Residue replacements in a nanobody against a RelE/ParE family toxin

The target was a type II toxin-antitoxin system RelE/ParE family toxin from Longimicrobium sp.: MARGLIWTDPVLEDIEELASTLERYSSAYSVTVVRALRKQAERLPLFPFSGRIVPEWGNPAYREVIVFRRYRLIYRLEPEVVIIETVQDTRIPLPGWH

The starting binder was a nanobody (VHH): QVQLVESGGGSAQPGGSLRLSCAVSGSLFNLYAMGWFRQAPGKQRELVARIRAGTGYINYADSVKGRFTISRDNGWNTVYLQSNSLKPEDSAVYYCNVRLYPRGSYSPEDYWGQGTQVTVSS

Modelled complex:
Amino acid sequence: MARGLIWTDPVLEDIEELASTLERYSSAYSVTVVRALRKQAERLPLFPFSGRIVPEWGNPAYREVIVFRRYRLIYRLEPEVVIIETVQDTRIPLPGWH
Amino acid sequence: QVQLVESGGGSAQPGGSLRLSCAVSGSLFNLYAMGWFRQAPGKQRELVARIRAGTGYINYADSVKGRFTISRDNGWNTVYLQSNSLKPEDSAVYYCNVRLYPRGSYSPEDYWGQGTQVTVSS
Repeated sequence: MARGLIWTDPVLEDIEELASTLERYSSAYSVTVVRALRKQAERLPLFPFSGRIVPEWGNPAYREVIVFRRYRLIYRLEPEVVIIETVQDTRIPLPGWH
Repeated sequence: QVQLVESGGGSAQPGGSLRLSCAVSGSLFNLYAMGWFRQAPGKQRELVARIRAGTGYINYADSVKGRFTISRDNGWNTVYLQSNSLKPEDSAVYYCNVRLYPRGSYSPEDYWGQGTQVTVSS
């Protein structure tokens, strides 16, 4: 019933760098942010349509959930898997397609 | 397809500055990063500076930290490299790079410009 969950290599790299950056300010906050990202992603196989369609792309296969009003966790839905494609800072413009 | 056109290369004296620009056109769907690499004669191509599209994280080669600054416009249509305090060892062909993951993380696509020569007098 539940889909698999796949973390892409680019996302894992971005999360690692985010954690390292946040740790300079607060180790506790860094842990909290990383834990929240992981927890939110782990719910997506059970609730795959809980995220909204990414407005910049307008493609129903790509959805997002927002973590701490700061991080867009963008995922792609396939029949058997949820793929975590991008962690996007809400303050950085997401390129559209052209 | 993505097209990249570098400009701003040329000659400089030691301690001088150059500003490189890269005009980016085409589809940037699922953009991972934009950056600058360089290659000097007889050496391997090396990363100079790179900015991650999602997080904004910037990575510099140790040899240019504090002297070079990468930046971009809001639309990701241009990426810049401000190169200050130039040294003869900075002489190289500089290449703009765009990396996309258009089919997800398993199939990265890299696009390269033709390169622009930077020559710093010895």

The site combined an acidic helix of the target (Pro10, Glu13, Asp14, Glu17), a strand running from Glu85 to Asp89, and a patch of rings formed by Trp57, Tyr62, Pro93, Pro95 and Trp97. The binder's CDR1 lay mainly against the rings and the strand, CDR2 faced the helix and Asp89, and CDR3 reached Thr8 and Pro10. Residues are numbered sequentially along each chain, not by an antibody scheme.

All structures and changes in binding described here were computed, and none was measured. Each design made replacements in the best binder so far, called the parent, and was compared with it.

Design 1. Our calculations indicated that Y57F with P102M strongly disfavored complex formation. In the parent, the binder's Tyr57 in CDR2 rested against target Glu17, while its Pro102 in CDR3 had no lasting contact. The variant could not be placed reliably on the target. Proline can shape a loop without touching anything, but neither replacement could be blamed individually.

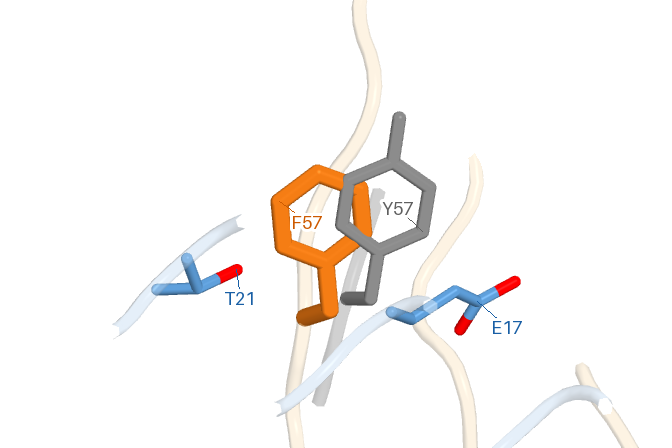
Y57F beside target Glu17 and Thr21, with the old side chain gray, the new one orange and target residues blue. Dashes in these pictures mark polar contacts in a single prediction; only those that persist from model to model count as bonds in the text.

Design 2. Binding was modelled for R52M with Y106H, which hurt it badly. The binder's Arg52 had formed salt bridges with target Glu13 and Asp14, whereas its Tyr106 had no steady partner. No dependable pose emerged. Methionine cannot pair with carboxylates, so the lost charge was a plausible cause, although it was not tested alone.

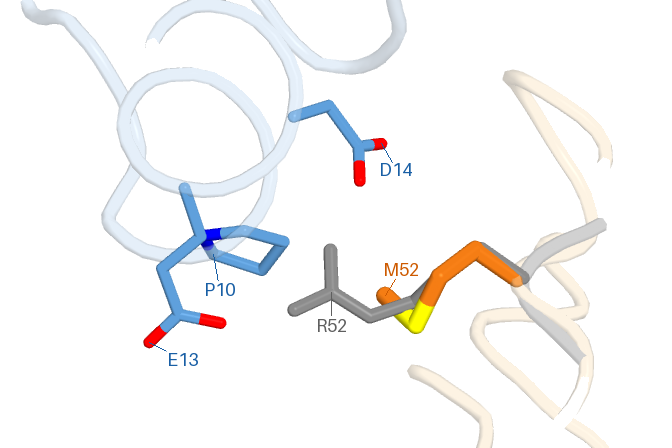
R52M, laid onto the parent's pose, with target Pro10, Glu13 and Asp14.

Design 3. Carrying N30K, the nanobody was predicted to be a stronger binder than the parent. Asn30 in CDR1 had hydrogen-bonded to target Glu85 and Thr86, and the lysine instead formed a salt bridge with Glu85. A long, positive side chain apparently suited this acidic spot. The binder's Arg52, Arg103 and Tyr106 also gained packing on target Glu17, Trp97 and Thr8, respectively. This design became the parent.

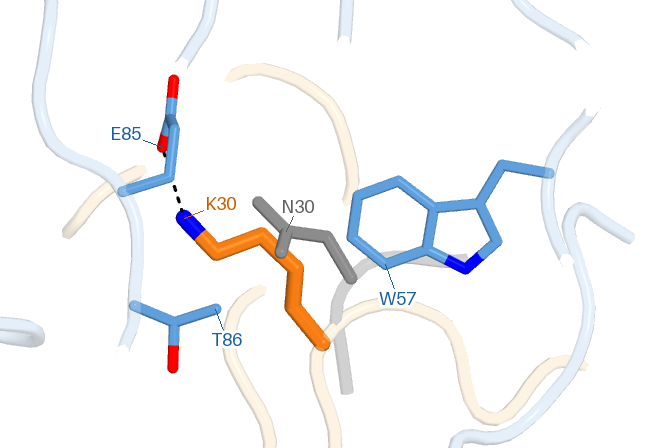
N30K with target Trp57, Glu85 and Thr86.

Design 4. Applied to the new parent, S27R disfavored binding in the model. Ser27 had only grazed target His98, and the arginine packed against it. However, the binder's Leu28 and Phe29 lost their contacts with target Pro95 and Trp57, and its Lys30 switched from target Glu85 to Asp14. The added contact seemed to come at the cost of unsettling CDR1.

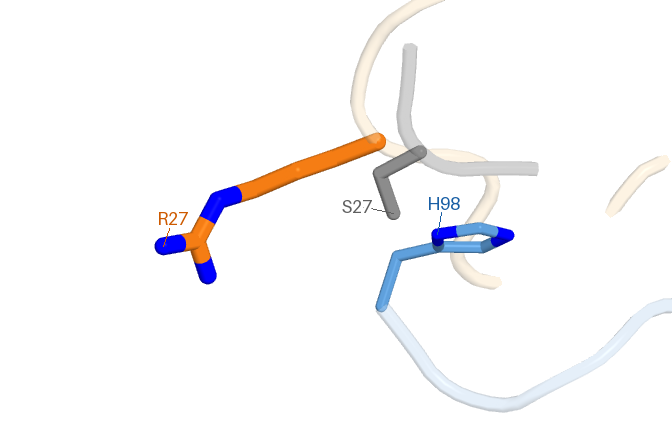
S27R next to target His98.

Design 5. For the binder in this complex, F29L was computed to reduce affinity greatly. Phe29 had sat against three aromatic residues of the target, Trp57, Tyr62 and Trp97. Leucine kept the two tryptophans but missed Tyr62, and the binder's Leu28 came away from target Pro95. Hydrophobicity alone was evidently not enough, and the patch probably called for a broad, flat ring.

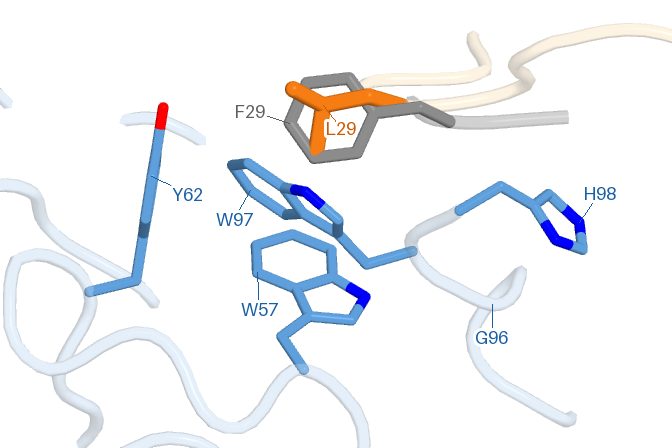
F29L among target Trp57, Tyr62, Gly96, Trp97 and His98.

Design 6. In the variant with G54S and Y57F, the binder's predicted hold on the target was stronger. Ser54 preserved the glycine's backbone hydrogen bond to target Asp89. Phe57 lay against target Leu18 and Thr21 instead of Glu17, a less polar surface that may have suited a ring without a hydroxyl. The credit could not be divided, but Y57F was evidently acceptable in this setting, unlike in design 1. Both replacements were carried forward.

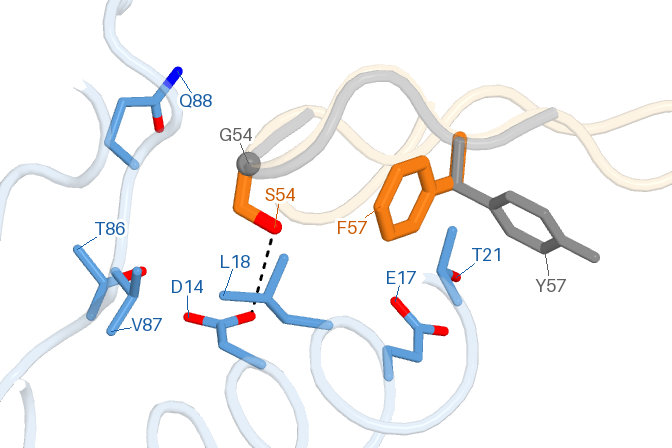
G54S and Y57F with target Asp14, Glu17, Leu18, Thr21 and Thr86 to Gln88.

Design 7. Our calculations indicated that K30Q disfavored complex formation. Glutamine still reached target Glu85, but a hydrogen bond took the place of the salt bridge. The binder's Arg52 also lost target Glu17, and its Arg103 came near the like charge of target Arg76. Together with design 3, this suggested that position 30 benefited from charge as well as polarity.

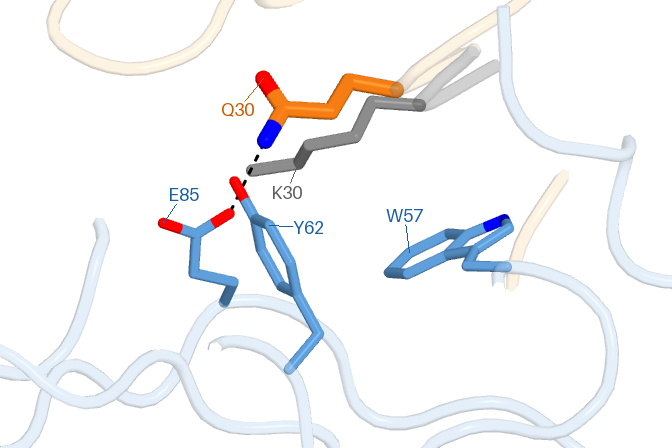
K30Q with target Trp57, Tyr62 and Glu85.

Design 8. Binding was evaluated for R52K with F57K, and the prediction was far poorer. The parent's Arg52 bridged target Asp14 and Glu17, while lysine reached only Glu17. The binder's Lys57 also paired with Glu17, giving up the ring's packing on target Leu18 and Thr21. Two lysines on one carboxylate probably made a poor substitute for a ring and a guanidinium group able to span two acids.

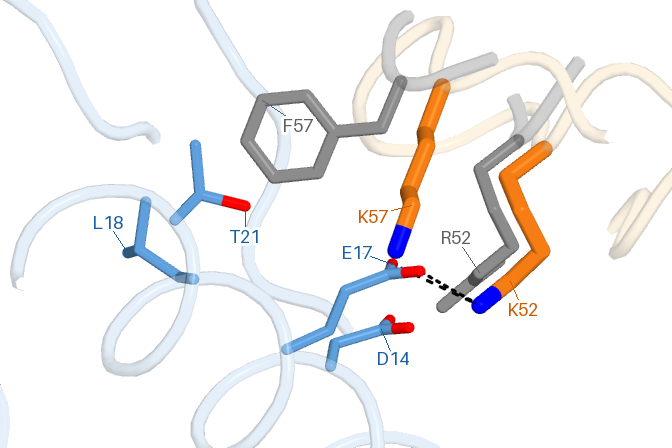
R52K and F57K with target Asp14, Glu17, Leu18 and Thr21.

Design 9. Carrying L28S, the nanobody was expected to bind more weakly than the parent. Leu28 had packed on target Pro95, whereas serine merely brushed target His98. As in design 4, the binder's Phe29 left target Trp57 and its Lys30 traded target Glu85 for Asp14. The leucine may therefore have helped hold all of CDR1 in register.

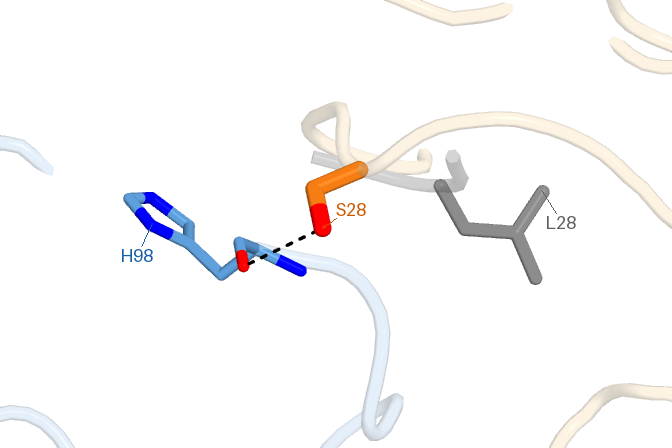
L28S near target His98, with the parent laid onto the new pose.

Design 10. Applied together, K30T, R50N and F57Q disfavored predicted binding. The binder's Lys30 and Arg50 had formed salt bridges with target Glu85 and Glu17, and its Phe57 had covered target Leu18 and Thr21. Thr30 and Gln57 hardly reached the target, and Asn50 found no regular partner. Neutral polar side chains apparently replaced neither the charges nor the ring, though the separate costs were unknown.

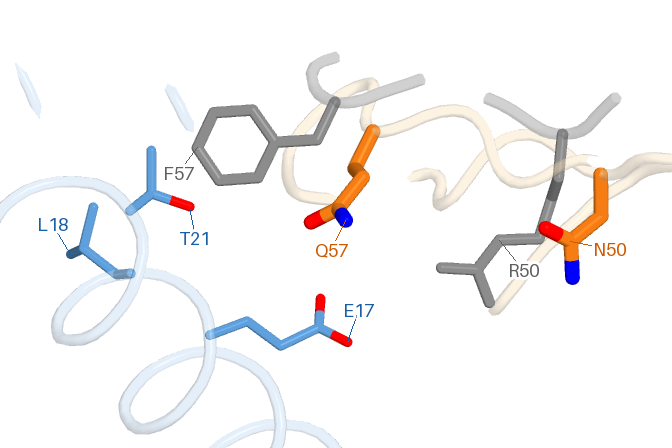
R50N and F57Q with target Glu17, Leu18 and Thr21.

Design 11. In the modelled complex, R50Y with R103I was an affinity-reducing change. Tyrosine at 50 lost the salt bridge to target Glu17 and offered no stable contact in return. Isoleucine at 103 still packed on target Trp97 but could not make the arginine's hydrogen bond to that residue's backbone. Either loss might have mattered, although Arg50 had now been removed in two unfavorable designs.

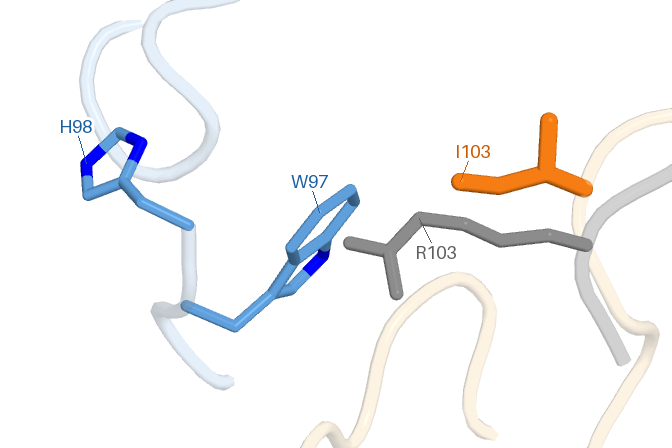
R103I beside target Trp97 and His98.

Design 12. With L31Y, S54A and Y106W, the binder's computed hold on the target was much weaker. The parent's Leu31 packed on target Pro95, and its Ser54 bonded to target Asp89 through the backbone. Its Tyr106 by now lay on target Thr8, Pro10 and Glu85 and hydrogen-bonded to target Arg76 and Glu85. The variant had no convincing placement, so crowding by the two bulkier side chains remained only a guess.

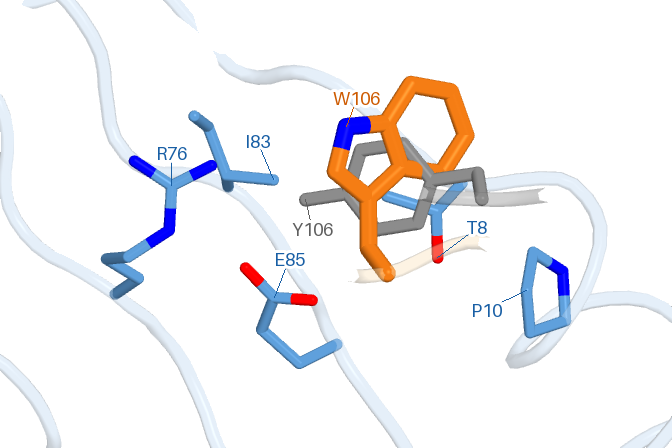
Y106W, laid onto the parent's pose, with target Thr8, Pro10, Arg76, Ile83 and Glu85.

Design 13. Our calculations indicated that Y106H alone disfavored complex formation. Histidine retained none of the tyrosine's packing or hydrogen bonds, and the binder's Arg103 lost its bond to the backbone of target Trp97. The shorter side chain probably could not reach target Arg76 and Glu85 as the phenolic hydroxyl had.

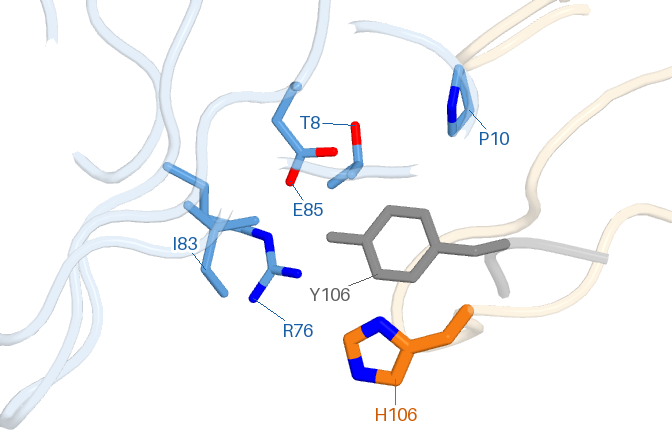
Y106H with target Thr8, Pro10, Arg76, Ile83 and Glu85.

Design 14. Binding was modelled for L31A with Y106N, which hurt it severely. Ala31 still touched target Pro95, but Asn106 exchanged the tyrosine's network for contacts with target Asp9. The whole binder shifted, its Phe29 leaving target Trp97 and its Asn74 leaving target Pro93. Shrinking two contact residues at once may have let it slide.

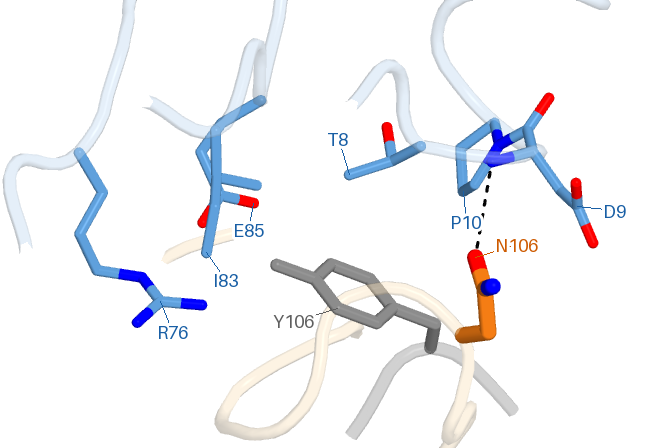
Y106N with target Thr8, Asp9, Pro10, Arg76, Ile83 and Glu85.

Design 15. Carrying S54G, G56S and F57Y, the nanobody was predicted to be a far weaker binder, and its position on the target was uncertain. Two of these replacements undid design 6, so the sequence differed from design 3 only by G56S. That pointed to serine being poorly tolerated at 56 in this background. Gly56 had scarcely touched target Ile92, and the contacts did not explain so large a loss.

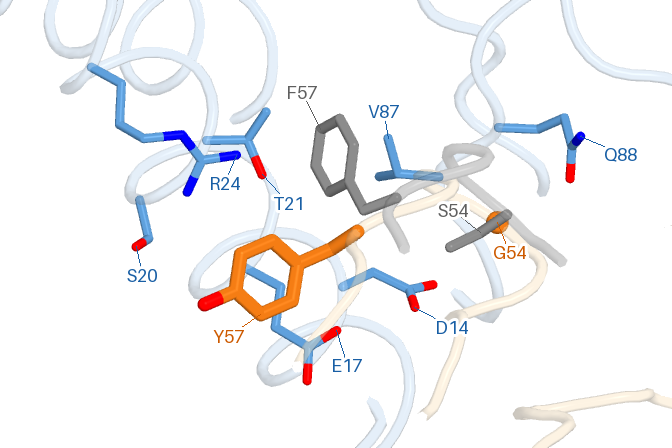
S54G and F57Y with target Asp14, Glu17, Ser20, Thr21, Arg24, Val87 and Gln88.

Design 16. Applied to the parent, F29W, G56A and R103S favored binding in the model. Trp29 engaged target Trp57, Tyr62 and Trp97, as phenylalanine had, but with a larger ring. Ala56 remained at the fringe of target Ile92, and Ser103 gave up the arginine's contacts with target Trp97. The binder's Tyr32 gained packing on target Pro10 and Glu13, and its Thr55 on target Asp14. Fuller coverage of the aromatic patch would fit design 5, but no replacement was isolated. All three passed into the new parent.

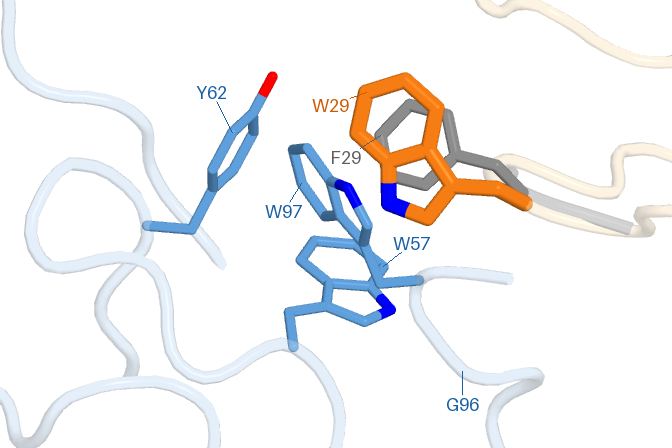
F29W among target Trp57, Tyr62, Gly96 and Trp97.

Design 17. For this complex, R52L with A56I and S105L was computed to cut affinity sharply. The parent's Arg52 bridged target Asp14 and Glu17, its Ala56 skimmed target Ile92, and its Ser105 rested on target Thr8 and Pro10. No trustworthy arrangement was found. As in design 2, a hydrophobic residue at 52 could not complement the acidic helix, though the added bulk elsewhere may also have contributed.

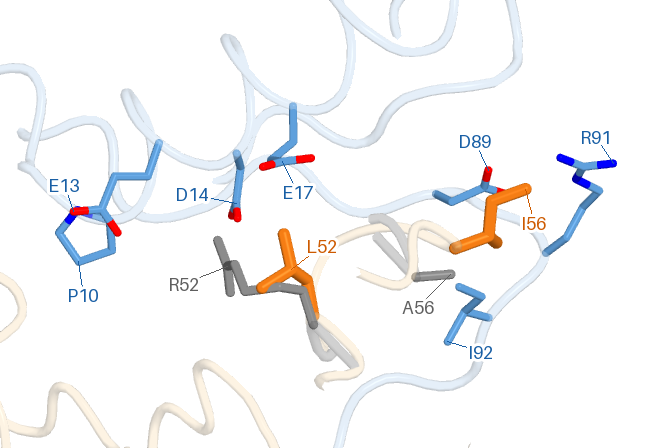
R52L and A56I with target Pro10, Glu13, Asp14, Glu17, Asp89, Arg91 and Ile92.

Design 18. In the variant with Y32W and T55P, the predicted hold was much weaker and the binding mode was unresolved. The binder's Tyr32 and Thr55 had both packed on the target's helix, hydrogen-bonding to Glu13 and Glu17, respectively. Both replacements removed a hydroxyl, and proline may also have distorted the CDR2 turn.

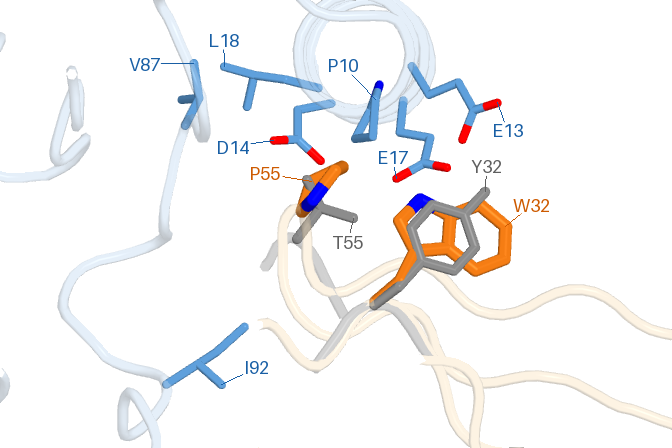
Y32W and T55P, laid onto the parent's pose, with target Pro10, Glu13, Asp14, Glu17, Leu18, Val87 and Ile92.

Design 19. Our calculations indicated that S54A disfavored complex formation. In this parent, Ser54 hydrogen-bonded to target Asp14 and packed on target Gln88, besides making its backbone bond to target Asp89. Alanine kept only the last, and the binder's Ala53 lost a backbone hydrogen bond to target Gln88. Since only a hydroxyl had been removed, that group likely helped fasten CDR2 between the helix and the strand.

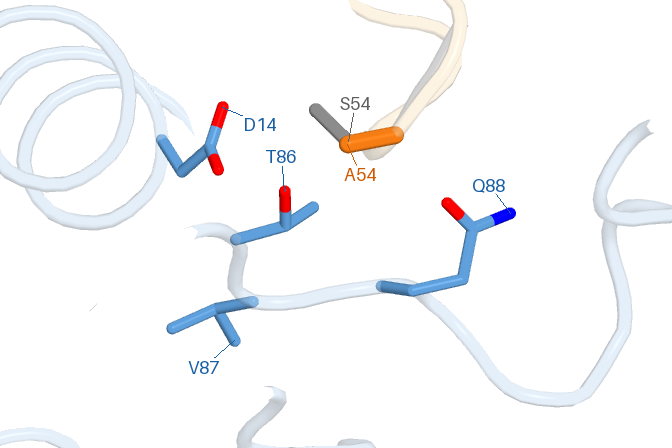
S54A with target Asp14, Thr86, Val87 and Gln88.

Design 16 was the best overall, carrying F29W, N30K, G54S, G56A, Y57F and R103S. Its interface was modelled with confidence, and its predicted binding was far better than that of the starting nanobody.

Its sequence was: QVQLVESGGGSAQPGGSLRLSCAVSGSLWKLYAMGWFRQAPGKQRELVARIRASTAFINYADSVKGRFTISRDNGWNTVYLQSNSLKPEDSAVYYCNVRLYPSGSYSPEDYWGQGTQVTVSS

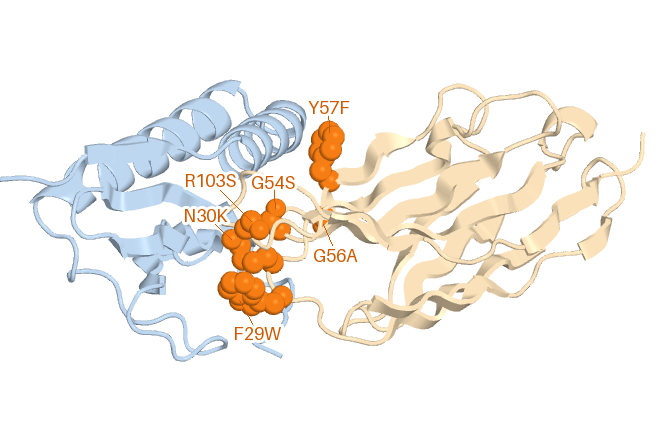
The final complex, with the target pale blue, the binder pale orange and the side chains that differ from the start as orange spheres.

The predictions favored a binder whose interface was carried by CDR1 and CDR2. In CDR1, they favored a large aromatic at 29 against target Trp57, Tyr62 and Trp97, leucines at 28 and 31 on target Pro95, and lysine at 30 opposite target Glu85. For the target's acidic helix, they favored arginines at 50 and 52, hydroxyl-bearing Tyr32, Ser54 and Thr55, and an aromatic ring at 57. Several of these preferences rested only on combined replacements. In CDR3, the binder's Tyr106 was preferred to histidine, although it was not among the final design's main contacts, and its Arg103 could be given up.

The changes to avoid, by these predictions, were removing positive charge opposite the target's carboxylates, shrinking the hydrophobic residues of CDR1, stripping the hydroxyl from position 54, and gaining a peripheral contact at the expense of the central ones.